User: The target is an SMI1/KNR4 family protein from an uncultured Treponema species.

Target sequence: MDYLNKAFEFIRETDSADFEGEKSEELIVKAETYLGLAFPDEYKNFLREFGCGDLNGIEIFGLINDKFESNSIPDAIAITSKERRDSNLNTNFLLIANSSEYYYALDLRKGSEFKVPVVEIIPSEKISEYPIAANSFGEFLCKQFDIL

Starting minibinder sequence: QSLIENIAKLLSEGKPTVEKFVKAYPLLVKLKKEGDEEEKQQADVIMKNLLKLLKFFSEEDKKIIEEFIEKFNKEQ

The two are predicted to dock like this:
């Protein structure tokens, strides 16, 4: 958990951080229900405090409100649902950020109670092993923010 | 859209209501029993979260829901 706390402190201290802010437990439960997917605790803690947002051009997907599919980026439910429909994205992935060439995703194929890796994924590519961007959401944030 | 997707949208968009619960619960029970591996997994998550949402209902509505569940399960 050291990485997650480090990333959160960095967000709180960075003037350019532009995050939606706190999201309710009810909204988080509705988001998990919408996708039929249990989220890891680290990501739920991010949603609880920050929601979704941007820091120095690095955008992290999360929650806005309960409109989900009617929203756009950075609503994680909206973009994950879109890729499930349009690219047949495996339902065990949650899209949490993008680059110019791929998405970053939480790989939930082994559940959410163990440390959940962040992988690089092109939704239409059906492979069994994805490049690992980070071993946890907290580590991923630190890498993206360049604060390891 | 699949049955599980329709249930997920019903329960997640807007206010959770007794009417939505009563519609969704029998369908989730069916999917948990008869669905494929993916549908069973998703239905299990949705059912657990549906029960978590009960704490946001009034005590009157929660009692109605609990009585519905008890009656439905007895008839299975």
């Amino acid at each position: 958990m050291d990485y997650l706390n480090k990333a959160f402190e960095f967000i709180r201290e960075t003037d350019s951080a532009d995050f939606e802010g706190e999201k309710s437990e009810e909204l988080i439960v509705k988001a998990e229900t919408y996708l039929g997917l249990a989220f890891p605790d680290e990501y739920k803690n991010f949603l609880r405090e920050f929601g979704c947002g941007d820091l120095n051009g690095i955008e992290i997907f999360g929650l806005i409100n309960d409109k989900f599919e009617s929203n756009s980026i950075p609503d994680a439910i909206a973009i994950t649902s879109k890729e499930r429909r349009d690219s047949n994205l495996n339902t065990n992935f949650l899209l949490i950020a993008n680059s110019s060439e791929y998405y970053y995703a939480l790989d939930l194929r082994k559940g959410s109670e163990f440390k959940v890796p962040v992988v690089e994924i092109i939704p239409s590519e059906k492979i069994s092993e994805y490049p690992i961007a980070a071993n946890s959401f907290g580590e991923f944030l630190c890498k993206q923010f360049d604060i390891l | 859209q699949s049955l599980i997707e329709n249930i997920a949208k019903l329960l997640s968009e807007g206010k959770p209501t007794v009417e939505k619960f009563v519609k969704a619960y029998p369908l989730l029970v069916k999917l948990k029993k008869e669905g494929d591996e993916e549908e069973k997994q998703q239905a299990d998550v949705i059912m657990k979260n549906l029960l978590k949402l009960l704490k946001f209902f009034s005590e009157e509505d929660k009692k109605i829901i609990e009585e519905f569940i008890e009656k439905f399960n007895k008839e299975q």

Reply: All structures and binding outcomes here are computed predictions, and none comes from an experiment.

User: I'm worried Ala8Thr might wreck binding. Should I be?

Reply: Yes, binding is predicted to worsen sharply, so the starting design remains our baseline. Ala8, in the binder's first helix, rests against the target's Tyr34. With threonine, the model cannot place the binder reliably. The branched side chain may be too bulky for that space.

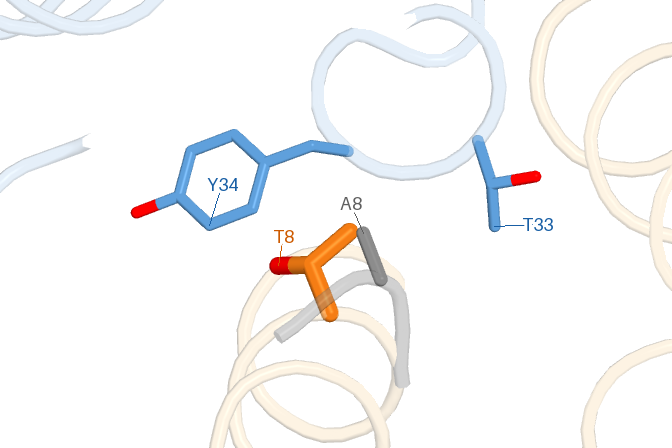
Ala8Thr is overlaid on the starting pose near target Thr33 and Tyr34, with the old side chain gray, the new one orange and target residues blue. Dashes in these pictures mark polar contacts in a single prediction; the description keeps to bonds found in a majority of the models.

User: Does Glu38Leu improve complementarity with the target?

Reply: No, predicted binding is much worse. Glu38, in the binder's third helix, lies against target Thr91 and hydrogen bonds to it. Leucine cannot make that bond and only grazes the threonine. Farther along the helix, binder Asn49 loses its hydrogen bonds to target Val29, Glu32 and Thr33, suggesting that the disturbance spreads.

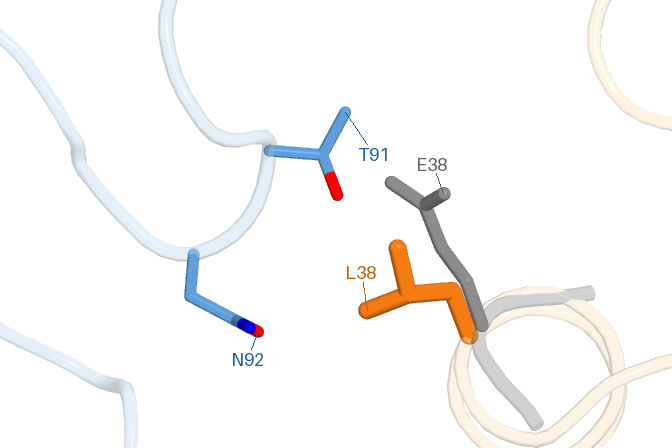
Glu38Leu is shown with target Thr91 and Asn92.

User: I'm planning to introduce Leu11Asn. What happens to binding?

Reply: Predicted binding decreases steeply. Leu11, in the first helix, sits against target Thr33, which the shorter, polar asparagine hardly reaches. Binder Pro16 and Asn49 pick up packing contacts, but Glu38, Gln42 and Ile46 each lose one. A hydrophobic side chain here probably helps seat both contacting helices.

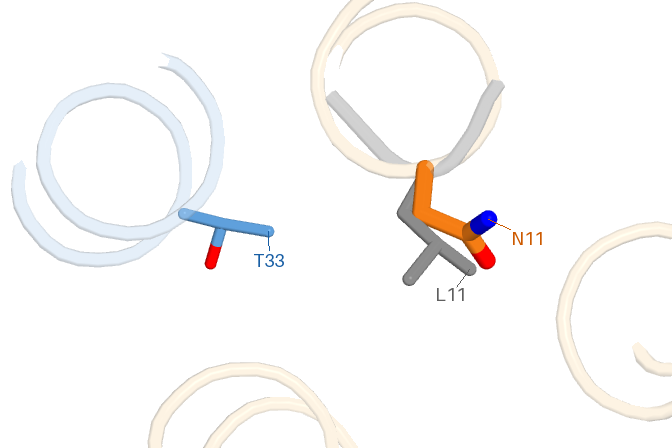
Leu11Asn is shown with target Thr33.

User: Is the Ser12Phe variant predicted to be the better binder?

Reply: No, it is predicted to be far worse. At the end of the first helix, Ser12 hydrogen bonds to the target backbone at Lys30 and Tyr34 and touches Tyr34 and Phe68. Phenylalanine lies against target Lys30, Thr33 and Tyr34 without those bonds. Despite new contacts on the third helix, binder residues 11, 13 and 14 all lose theirs, as though the ring pushes this stretch away.

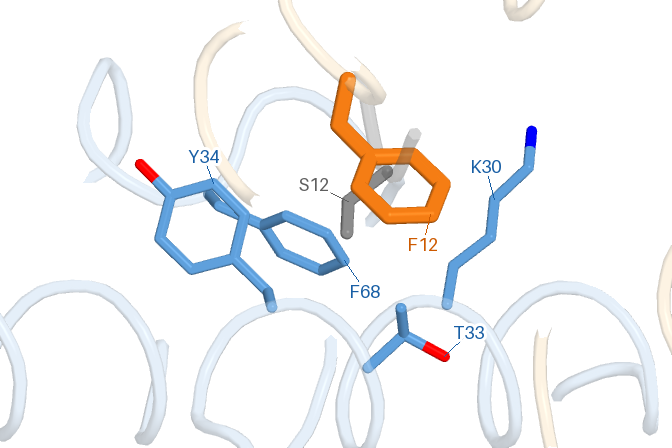
Ser12Phe is shown with target Lys30, Thr33, Tyr34 and Phe68.

User: Should I worry that Gln42Met will damage binding?

Reply: No, it should enhance predicted binding, and this variant becomes the baseline. Gln42, in the third helix, rests on target Gly36. Methionine keeps that contact and also reaches target Thr91. Its flexible, nonpolar chain plausibly fills the space between them better than an amide does.

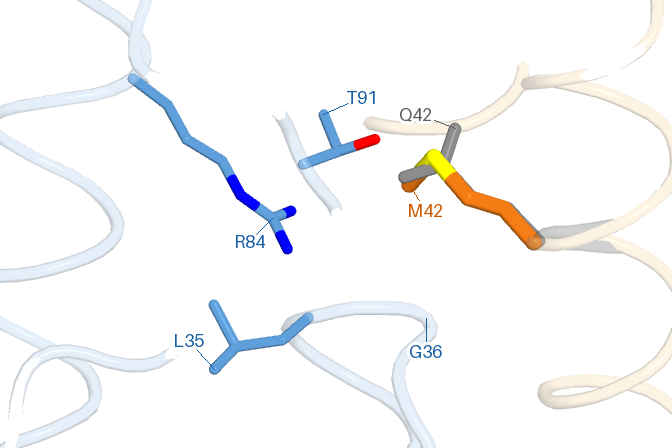
Gln42Met is shown with target Leu35, Gly36, Arg84 and Thr91.

User: Does Gly14Asn/Phe56Leu make for a better fit?

Reply: No, modelled binding worsens greatly, and the contacts do not show why. Position 14, in the loop after the first helix, keeps its backbone hydrogen bond to target Lys30. Position 56, in the third helix, still touches target Glu26. The loop may need glycine's flexibility, or leucine may cover too little surface, but this step cannot separate the two.

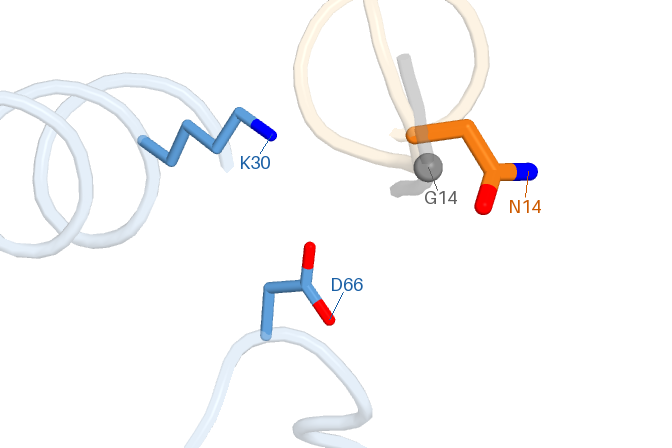
Gly14Asn is shown with target Lys30 and Asp66.

User: What happens if I introduce Glu38Asp/Phe56Trp?

Reply: Predicted binding stays about the same, so the baseline stands. The shorter aspartate loses the hydrogen bond to target Thr91 and scarcely touches it. Tryptophan extends the contact at position 56 from target Glu26 alone to Glu25 and Val29 as well. A loss at one end of the helix may offset a gain at the other.

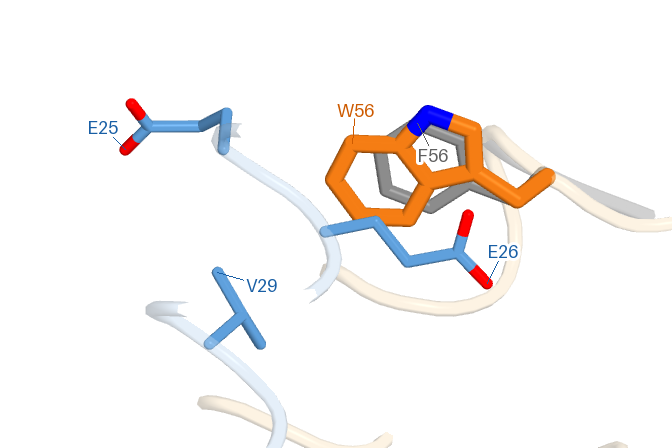
Phe56Trp is shown with target Glu25, Glu26 and Val29.

User: Is Lys9Val/Val45Leu expected to bind better?

Reply: No, it is expected to be far worse, with no dependable pose. In the baseline, Lys9 on the first helix lies against target Tyr34 and forms a salt bridge with Glu69. Val45 on the third helix fits against the target loop at Gly36, Leu37 and Ala38. Valine at 9 cannot pair with glutamate, and leucine at 45 may crowd the loop. Either could be responsible.

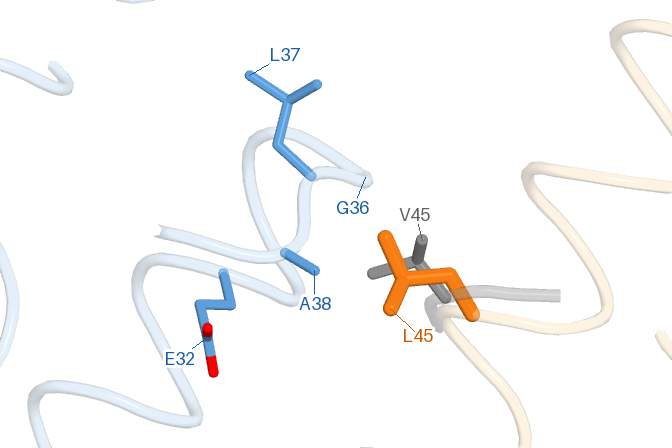
Val45Leu is shown with target Glu32, Gly36, Leu37 and Ala38.

User: I'm worried Glu13Asp might hurt binding. Should I be?

Reply: Yes, binding is predicted to worsen. Glu13, in the loop after the first helix, leans on target Tyr34. Aspartate has the same charge but is one carbon shorter and makes no lasting contact with the target, so reach seems to matter here.

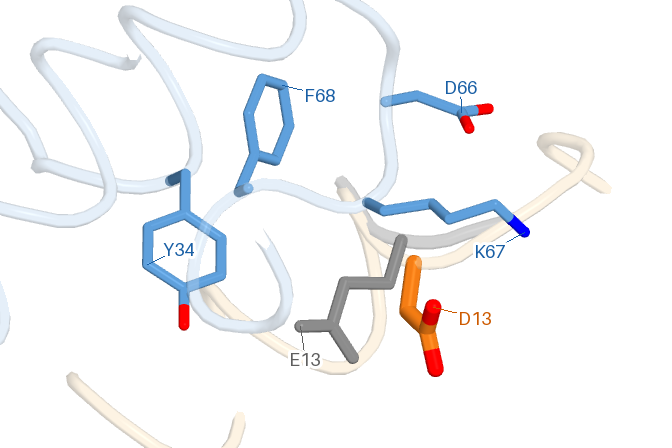
Glu13Asp is shown with target Tyr34, Asp66, Lys67 and Phe68.

User: Does Glu13Phe/Glu38Ser improve complementarity?

Reply: No, computed binding is much worse. Phenylalanine at 13 fails to hold the contact with target Tyr34, so size alone seems insufficient. Serine at 38 still hydrogen bonds to target Thr91 but loses the packing, and binder Asn49 loses its bond to target Glu32. Both mutations give something up, and neither can be singled out.

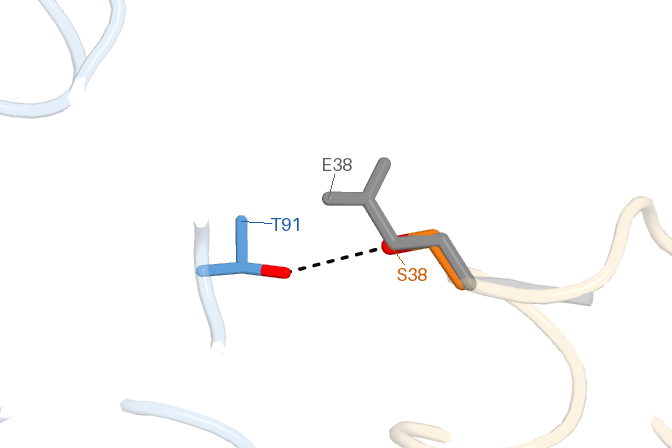
Glu38Ser is shown with target Thr91.

User: I'm planning on Ser12Asn/Gly14Gln. What happens to binding?

Reply: It falls a long way in the prediction. In the current baseline, Ser12 nestles against target Lys30, Thr33 and Tyr34. Asparagine trades Thr33 for Phe68 and hydrogen bonds to the Lys30 backbone. However, glutamine at 14 loses the backbone bond that glycine makes to Lys30, and binder Asn49 again lets go of target Glu32. This turn may have room only for small residues.

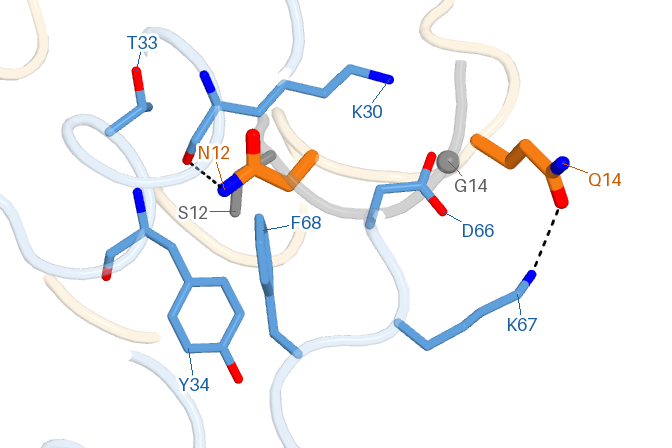
Ser12Asn/Gly14Gln is shown with target Lys30, Thr33, Tyr34, Asp66, Lys67 and Phe68.

User: Is the Ala8Gly/Phe56Trp variant predicted to be the better binder?

Reply: Yes, it is predicted better and becomes the baseline. Tryptophan again spreads across target Glu25, Glu26 and Val29, where phenylalanine reaches only Glu26. Glycine gives up alanine's packing on target Tyr34, only brushing it and Thr33, while binder Glu5 gains a salt bridge to target Arg84. The broader ring and a slight resettling of the first helix could both contribute.

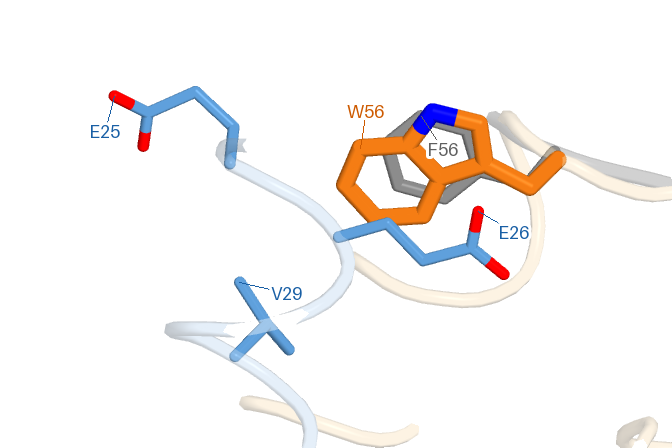
Phe56Trp is shown with target Glu25, Glu26 and Val29.

User: Might Gln41Arg wreck binding?

Reply: No, it seems to leave predicted binding alone, and the baseline keeps glutamine. Gln41, in the third helix, is by now only just touching target Asn92. The longer arginine hydrogen bonds to both Thr91 and Asn92, but binder Trp56 loses contact with target Val29. That loss, or competition from water for the new bonds, may cancel any benefit.

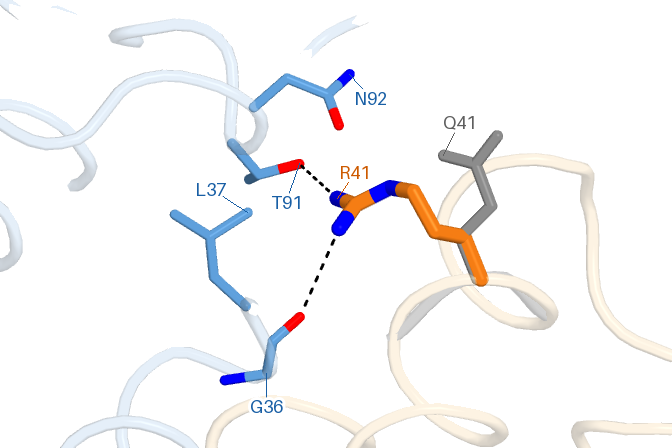
Gln41Arg is shown with target Gly36, Leu37, Thr91 and Asn92.

User: Does Phe21His/Gln41Arg suit the target better?

Reply: Yes, predicted binding improves, and both mutations join the baseline. Arg41 makes the same bonds to target Thr91 and Asn92, this time with Trp56 staying on target Val29. Since arginine alone is neutral, histidine seems to make the difference, at least alongside it. Yet position 21, in the second helix, has no stable target contact before or after. Any effect is presumably indirect, perhaps through how the binder's helices sit together.

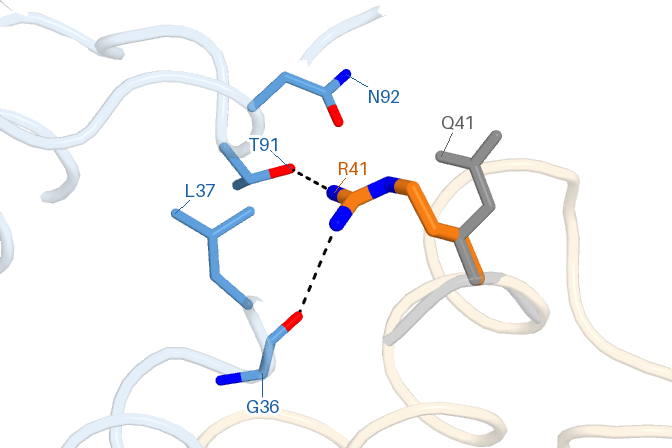
Gln41Arg is shown with target Gly36, Leu37, Thr91 and Asn92.

User: What would Asn49Glu/Lys52Ala do to binding?

Reply: Predicted binding decreases sharply. Asn49, midway along the third helix, hydrogen bonds to target Glu32, Thr33 and the Val29 backbone. Glutamate still packs there but loses all three bonds and puts a negative charge beside Glu32. Alanine at 52 largely gives up lysine's contact with Val29, and binder Met42 slips off target Gly36. The lost bonds and repulsion are a likely cause, though the two mutations are not separated.

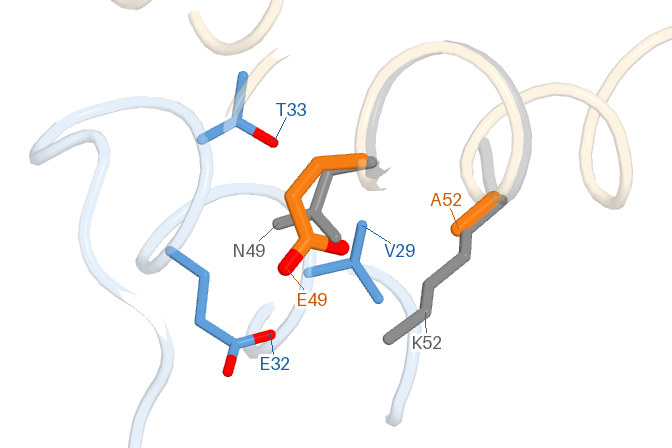
Asn49Glu/Lys52Ala is shown with target Val29, Glu32 and Thr33.

User: Is Lys9Arg/Arg41Val predicted to be the stronger binder?

Reply: No, it is predicted comparable, and the baseline is unchanged. Arginine at 9 preserves the salt bridge to target Glu69 and the packing on Tyr34, adding a hydrogen bond to that tyrosine. Valine at 41 loses the bonds to target Thr91 and Asn92. The changes may balance, or both may matter little.

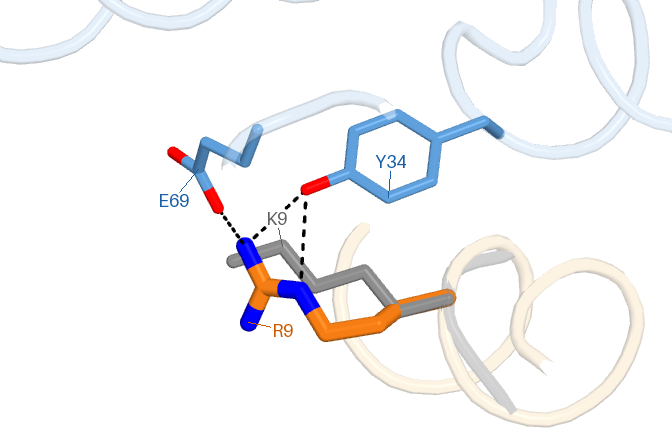
Lys9Arg is shown with target Tyr34 and Glu69.

User: I'm worried about Met42Phe/Lys52Gln. Should I be?

Reply: Yes, binding is predicted to worsen. Phenylalanine at 42 touches target Thr91 but loses Gly36, while glutamine at 52 keeps the contact with target Val29. Binder Glu38 also stops packing against Thr91, and Asn49 loses its bond to target Glu32. The rigid ring may fit less well than methionine, although removing a positive charge near this acidic helix could also cost something.

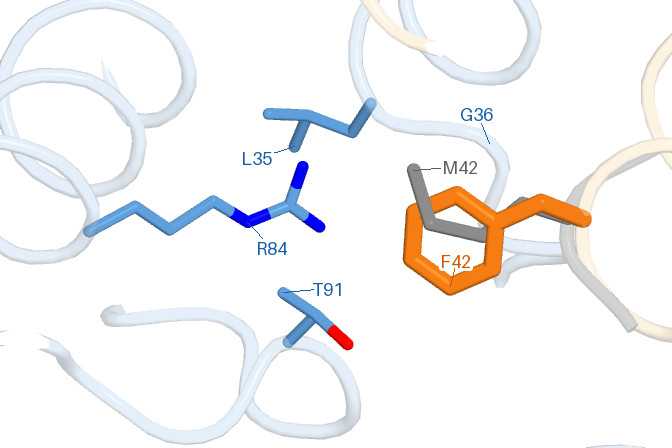
Met42Phe is shown with target Leu35, Gly36, Arg84 and Thr91.

User: Does Gln1Met/Gly8Ala improve complementarity?

Reply: No, predicted binding is essentially unchanged, so neither is adopted. At the binder's N-terminus, methionine loses glutamine's faint contact with target Arg85. Alanine at 8 restores the packing on target Tyr34. Glycine and alanine both seem acceptable there, which hints that Trp56 drives the gain from Ala8Gly/Phe56Trp, without proving it.

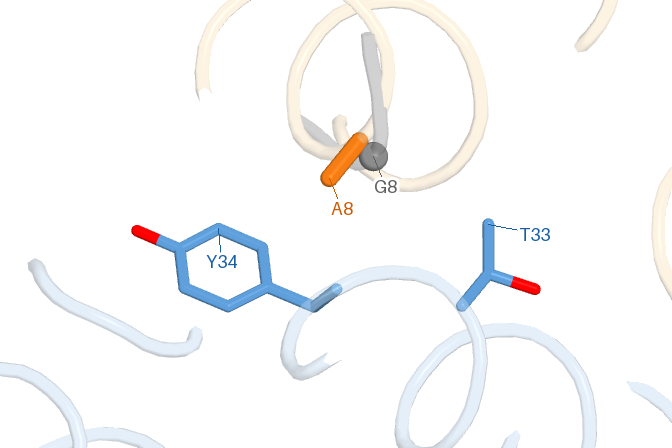
Gly8Ala is shown with target Thr33 and Tyr34.

User: Which design is best overall?

Reply: The best carries Ala8Gly/Phe21His/Gln41Arg/Gln42Met/Phe56Trp. It is predicted to bind far better than the starting design, with a confidently modelled interface.

Final sequence: QSLIENIGKLLSEGKPTVEKHVKAYPLLVKLKKEGDEEEKRMADVIMKNLLKLLKWFSEEDKKIIEEFIEKFNKEQ

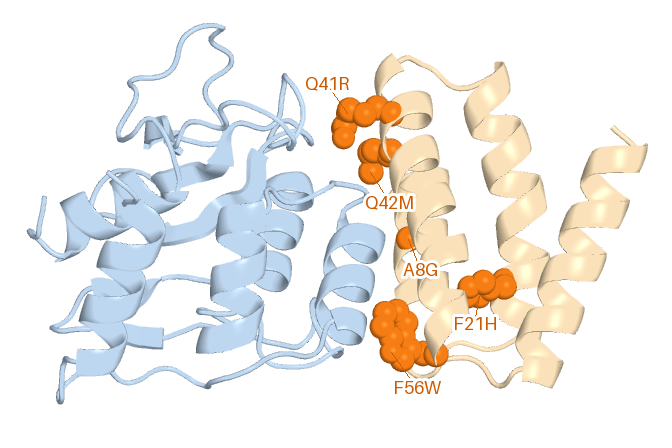
The final complex has the target in pale blue and the binder in pale orange, with side chains that differ from the start as orange spheres.

User: What does this target want from a binder?

Reply: The predictions favor two helices gripping the target's stretch from Glu25 to Ala38, with further contacts at Glu69, Arg84, Thr91 and Asn92.

On the binder's first helix and following loop, they favor glycine or alanine at 8 beside target Tyr34, lysine or arginine at 9 for target Glu69, and hydrophobic Leu11 on target Thr33. Small Ser12 and Gly14 sit close to target Lys30, and Glu13 reaches Tyr34.

On the third helix, they favor Glu38 bonding to target Thr91, flexible Met42 spanning target Gly36 and Thr91, compact Val45 against the loop, and neutral Asn49 for its three hydrogen bonds. Lys52 and Leu53 cover target Val29, and Trp56 offers a broad ring to Glu25, Glu26 and Val29. Position 41 looks tolerant, while His21 appears to help indirectly.

The clearest things to avoid are branching at 8, a short polar residue at 11, a ring at 12, a shorter chain at 13 and leucine at 38. On the weaker evidence of paired mutations, the predictions also discourage replacing Gly14, losing the charge at 9, adding bulk at 42 or 45, and placing an acid at 49 beside target Glu32.